Mutating a minibinder against corrinoid adenosyltransferase

The target was corrinoid adenosyltransferase from Bacteroidota, possibly a single domain of it.

Target sequence: MKVYTKTGDEGKTSLLTGKRVDKFSEKLHAYGTTDELNSWIGLLRDEIGEGDSWDLLIRIQDRLFTMGSHLANESGSTRVKLPTIEESDIEALELAMDKMNEELPELRSFVLPGGHPTVSHCHIARTVCRRAERHVAFLRQEGEVDAILLKYLNRLSDFLFVLSRKLSSDLNAIETPWTPSK

Starting binder: GEKELEKVRKEVKEFLESLGFKSKKLRNLIAFKKNGIYIFARIRDGELRIVVSREEFPDDPKDFDFITIEDVDKDAINLDERIIKLIEKFK

This is the structural model for those sequences.
Amino acid sequence: MKVYTKTGDEGKTSLLTGKRVDKFSEKLHAYGTTDELNSWIGLLRDEIGEGDSWDLLIRIQDRLFTMGSHLANESGSTRVKLPTIEESDIEALELAMDKMNEELPELRSFVLPGGHPTVSHCHIARTVCRRAERHVAFLRQEGEVDAILLKYLNRLSDFLFVLSRKLSSDLNAIETPWTPSK
Amino acid sequence: GEKELEKVRKEVKEFLESLGFKSKKLRNLIAFKKNGIYIFARIRDGELRIVVSREEFPDDPKDFDFITIEDVDKDAINLDERIIKLIEKFK
Repeated sequence: MKVYTKTGDEGKTSLLTGKRVDKFSEKLHAYGTTDELNSWIGLLRDEIGEGDSWDLLIRIQDRLFTMGSHLANESGSTRVKLPTIEESDIEALELAMDKMNEELPELRSFVLPGGHPTVSHCHIARTVCRRAERHVAFLRQEGEVDAILLKYLNRLSDFLFVLSRKLSSDLNAIETPWTPSK
Repeated sequence: GEKELEKVRKEVKEFLESLGFKSKKLRNLIAFKKNGIYIFARIRDGELRIVVSREEFPDDPKDFDFITIEDVDKDAINLDERIIKLIEKFK
């Protein structure tokens, strides 16, 4: 199997209209960013190891792959029924956050990302997730994707934030609060 | 509002305990366990969600499902029967 294609080398995303070019470019960015996010989740899973989060992180990677399949597919042209993201996928994220938050102290300020490499990687995944969300939000405004995809990415970014706090706690990392200068 | 949702959650807790579930109250949810069935009753952002699961850490929708209550008068109709159906589904 080839590991690259030559079509990307020439920036052949240009089309006849500016709006059509914008939608095609956003689909490429959304797909590429969800692929990047999936890789960061894989790194997190490796760093965290087996435990309470292991199966959920695998499920998240499966859901991101499913999302990528939807983002790579043109509206109304599929010959194969693609799997979908469902409300239960969002519930899995929400319940996980609720259970972790039961063990965490309430935040009284913003937190500077960092304190341990694994925590930092989780914050990177969170910001990549937010970038994917922006691309998907554009596609949603254009009617190209179901609202559930945007909802999932929004909740996943929340989950990654809570996970970063859980990791800081588990790893005894220093959480540095942001204190605005006077 | 959340006062009404708290009342419904209390009634659900009493119902599940009458069925033999052991309960543990946490900060923002009540967890229940009986014979490999896990139930979580969470109130957040104006909604009560009752999750029924075959697993303690749900991830795959084939092994859990949920009931959402936002408007008690509309969403809590036949709640006990709906909870029993989910328990039987994942038994």

Every structure and binding effect described here was predicted by computation, not measured.

The first candidate carried the binder mutations R49→N and P61→Y, and was predicted to bind much more weakly than the starting design. Binder R49 had formed salt bridges with target E91 and E94, while binder P61 had rested against target R59 and S88. The candidate could not be placed reliably on the target, so its new contacts were unknown. Lost charge or added bulk could have been responsible.

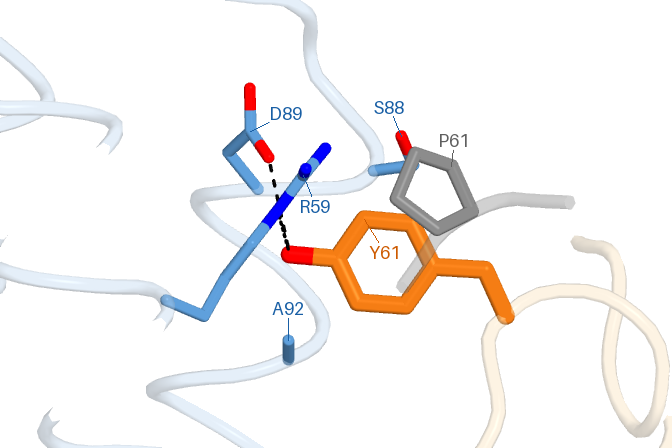
P61→Y beside target R59, S88, D89 and A92, with the old side chain gray, the new one orange and target residues blue. Dashes in these pictures mark polar contacts in a single prediction; only those that persist from model to model count as bonds in the text.

L26→I, R44→M and F66→Y came next, and the result was far inferior by the score to the start, still the running best. Binder L26 had touched target E102, binder R44 had paired with target D98, and binder F66 had covered target E87, S88 and E91. No dependable pose emerged. Methionine cannot form a salt bridge, which offered one possible explanation.

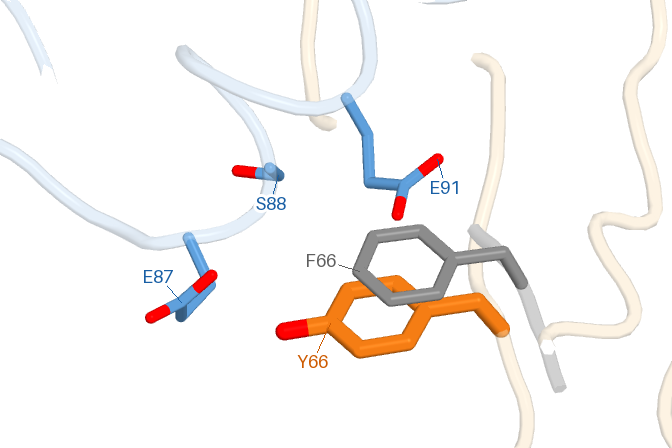
F66→Y with target E87, S88 and E91.

With L29→W and R44→Y, the modelled interface deteriorated sharply. Both original side chains had reached from binder strands to target D98, the leucine by packing and the arginine by charge. The new arrangement was uncertain, but large neutral rings plausibly made poor partners for that aspartate.

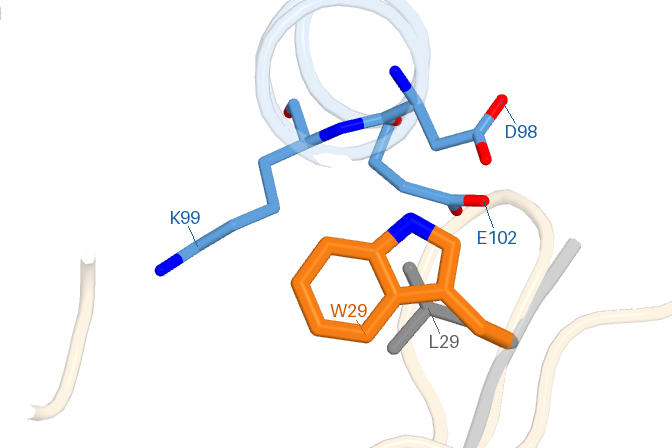
L29→W laid onto the earlier pose, with target D98, K99 and E102.

The candidate combining L26→I, R42→W and F64→V was predicted to bind far more weakly. Binder R42 had bridged target E91, E94 and D98, and binder F64 had lain against target S88, E91 and A92. Removing a positive charge from this acidic patch seemed costly, though without a trustworthy pose or separate tests, the smaller valine and the isoleucine also remained suspects.

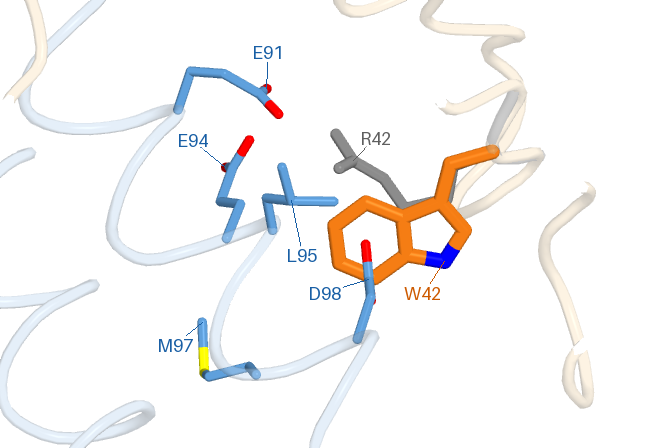
R42→W laid onto the earlier pose, with target E91, E94 and D98.

R27→E, N28→L and R49→K together proved greatly inferior by the score. Binder R27, in a loop, had hydrogen bonded to the target backbone at N101, E102 and L104, and the backbone of binder N28 had bonded to target E102. The candidate's placement was unresolved. A glutamate side chain cannot donate hydrogen bonds as arginine does, and lysine at binder position 49 may not have spanned the target's glutamates as well.

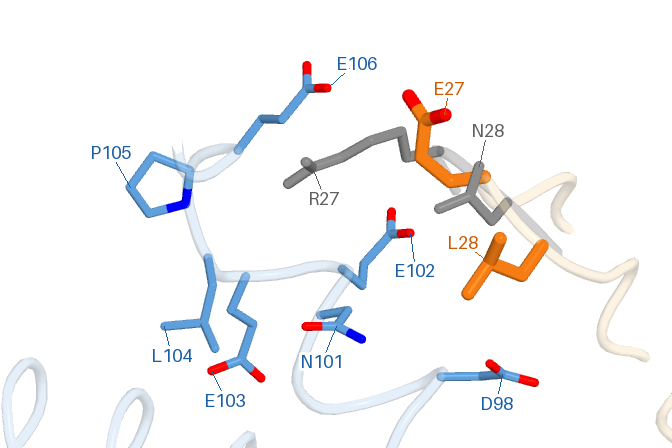
R27→E and N28→L with target N101, E102, L104 and E106.

After L26→M and I84→K, the binder was predicted to bind much more tightly. Binder M26 touched target E102 as the leucine had, while position 84, on the binder's second helix, made no lasting target contact in either form. Elsewhere, binder R27 gained packing against target E106, and binder R42 and R44 against target E94. Binder R42 and R49 lost their salt bridges to that glutamate, and binder N28 lost its backbone bond. These mixed shifts did not clearly explain the gain. Both mutations were carried forward in the new running best.

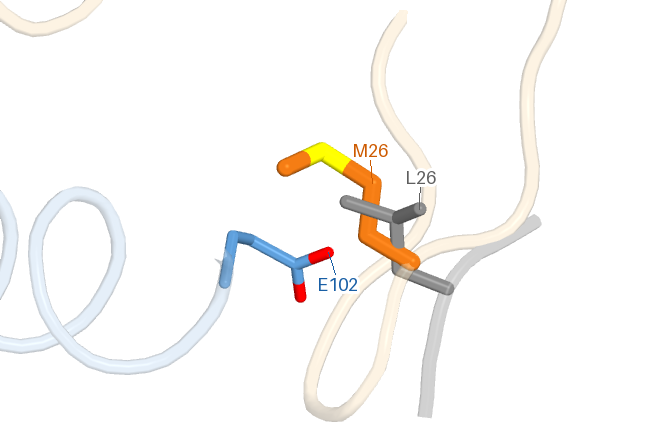
L26→M beside target E102, with the old binder laid onto the new pose.

R27→K, R49→E and F66→W made the modelled interface deteriorate severely. In the running best, binder R49 paired with target E87 and E91, so a glutamate there probably met repulsion. With no reliable pose, the effects of the lysine and the larger ring could not be read.

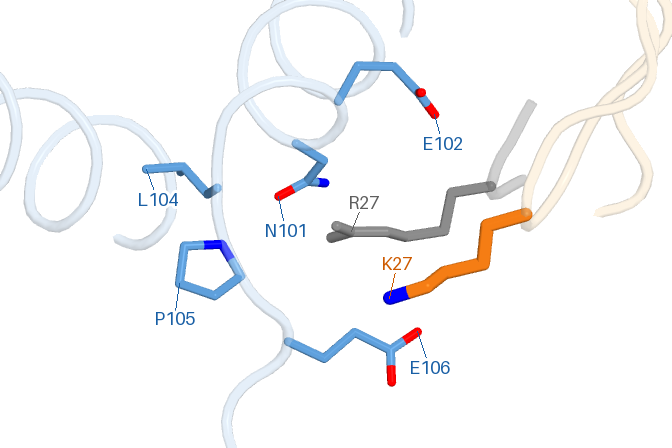
R27→K laid onto the earlier pose, with target N101, E102, L104 and E106.

Pairing R27→K with F66→R gave a candidate far inferior by the score. Binder K27 kept the hydrogen bonds to target N101, E102 and L104, but no longer leaned on target E106. Binder R66 only grazed target E87, S88 and E91, where the phenylalanine had packed, and binder F57 and F64 lost some packing too. This suggested that adding positive charge near an acidic surface did not make up for a looser fit.

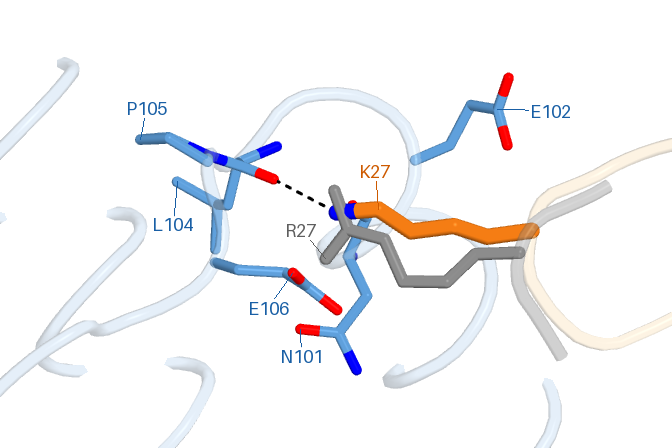
R27→K with target N101, E102, L104 and E106.

With L29→A, F40→L and E70→K, the modelled interface improved. Binder A29 gave up the leucine's contact with target D98, and position 40 on the next binder strand switched from target L95 to D98. Binder loop position 70 had no persistent target contact before or after. Binder V51 now met target L95, binder R27 packed against target N101, and binder E47 paired with target K151, although binder R49, F57 and P61 shed some packing. The smaller side chains may have let the sheet settle differently, and the lysine may have suited the target's overall acidity. This candidate became the running best, with all three mutations kept.

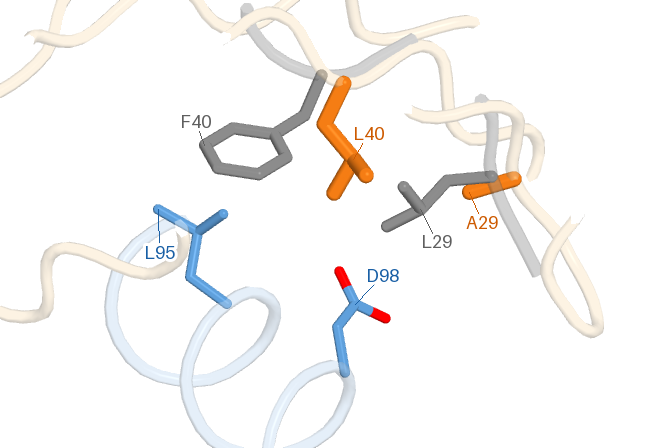
F40→L and L29→A with target L95 and D98.

A candidate bearing R49→Y and F64→G was predicted to bind far more weakly. Binder R49 had been salt bridged to target E87 and E91, and binder F64 had covered target S88, E91, A92 and L95. No convincing pose was found. Tyrosine lacks the charge, while glycine leaves nothing to fill the ring's space and can loosen a loop, so either could have mattered.

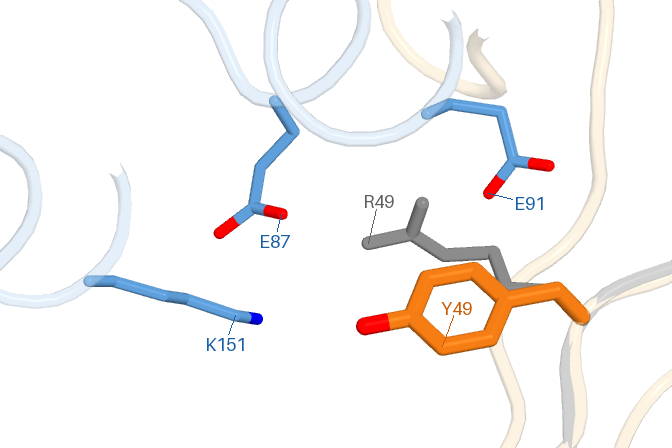
R49→Y laid onto the earlier pose, with target E87, E91 and K151.

R42→M, R44→I and P58→T left the design much inferior by the score. Binder R42 had paired with target E91 and D98, binder R44 with target E94 and D158, and binder P58 had touched target L95. The new contacts could not be established, but hydrophobic replacements for the arginines would likely have left those acids short of partners.

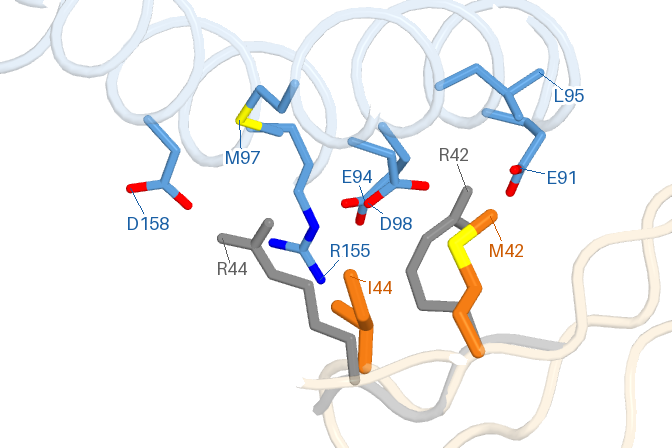
R42→M and R44→I laid onto the earlier pose, with target E91, E94, D98 and D158.

Under R44→Q, F64→H and F66→D, the modelled interface deteriorated greatly. The mutations removed the charge facing target E94 and D158 and both phenyl rings lying on target S88 and E91. The pose was too uncertain to interpret, though binder D66 might also have been repelled by target E87 and E91.

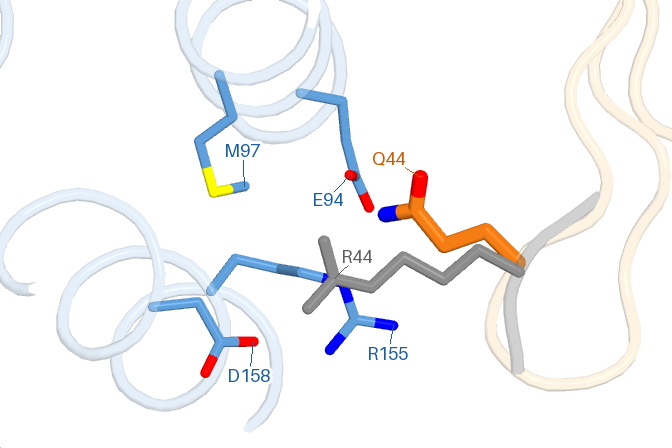
R44→Q laid onto the earlier pose, with target E94, M97, R155 and D158.

R42→N with R49→D was predicted to bind much more weakly. Between them, these binder arginines had engaged target E87, E91 and D98. The candidate had no well-defined position on the target, consistent with short neutral or acidic side chains being unsuited to that row of negative charges.

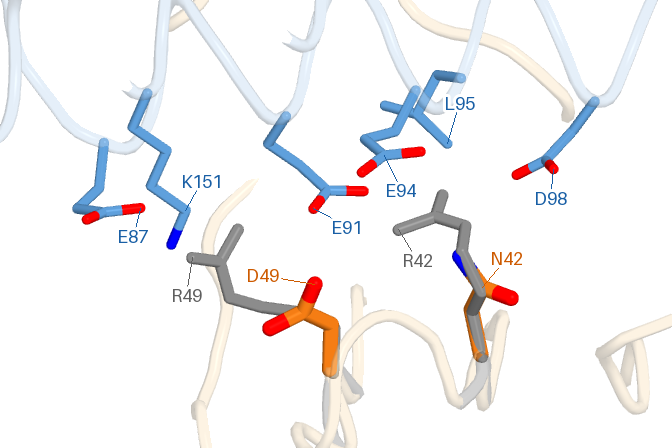
R42→N and R49→D laid onto the earlier pose, with target E87, E91, E94 and D98.

The mutations M26→Q and R27→S produced a candidate inferior by the score. Binder Q26 still rested on target E102. Binder S27, however, held no steady contact, whereas the arginine had bonded to the backbone of target N101 and L104 and packed against target N101 and E106. Binder D59 also lost its packing with target L56. Serine's short reach seemed the likelier cause, although it was not tested alone.

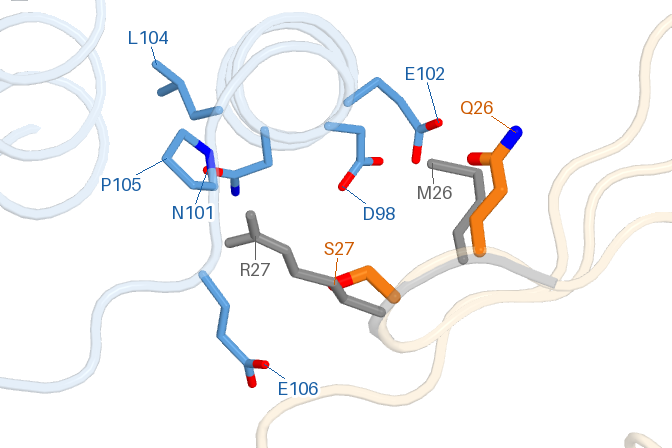
R27→S and M26→Q with target N101, E102, L104 and E106.

With M26→R, R44→K and P58→Y, the binder was predicted to bind far more weakly. Binder R26 added a salt bridge to target E102, and binder Y58 stayed against target L95. Binder K44 kept its pairing with target E94 but lost target D158, while remaining near the like-charged target R155. Binder L40, R42 and F57 lost packing as binder R49 and P61 regained some, and binder D59 came close to the similarly negative target D55. The gains apparently failed to offset the losses, but no single mutation could be blamed.

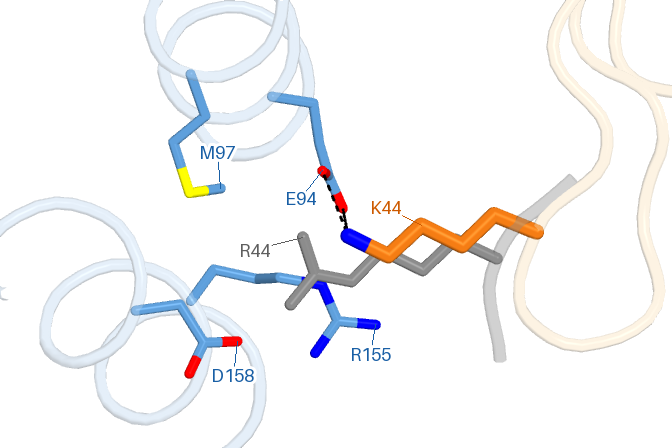
R44→K with target E94, M97, R155 and D158.

The best design overall carried L26→M, L29→A, F40→L, E70→K and I84→K. It was far superior to the start by the score, and its interface was predicted with confidence.

Final binder: GEKELEKVRKEVKEFLESLGFKSKKMRNAIAFKKNGIYILARIRDGELRIVVSREEFPDDPKDFDFITIKDVDKDAINLDERIKKLIEKFK

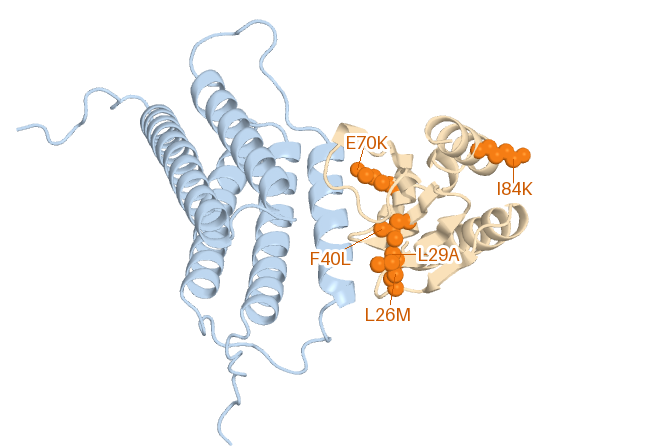
The final complex, with the target pale blue, the binder pale orange and side chains that differ from the start as orange spheres.

The predictions favored a binder that met the target's acidic E87, E91, E94, D98 and D158 with long, positive side chains, here binder R42, R44 and R49. They also favored arginine at binder position 27, reaching the target backbone at N101 and L104. Acidic binder residues belonged opposite basic ones: binder D45 by target R155, binder E47 by target K151, and binder D59 and D60 by target R59.

Nonpolar packing supplied the rest, with binder F64 and F66, supported by V51, F57, P58 and P61, covering the target helix from E87 to K99. Smaller side chains at binder positions 29 and 40, methionine at 26 and lysines at 70 and 84 were favored only as parts of combinations. Since every candidate changed several residues, the cautions were also inferences: the predictions argued against replacing the interface arginines, even with lysine, against putting acids opposite the acidic helix, and against trading binder F64 or F66 for small or polar residues.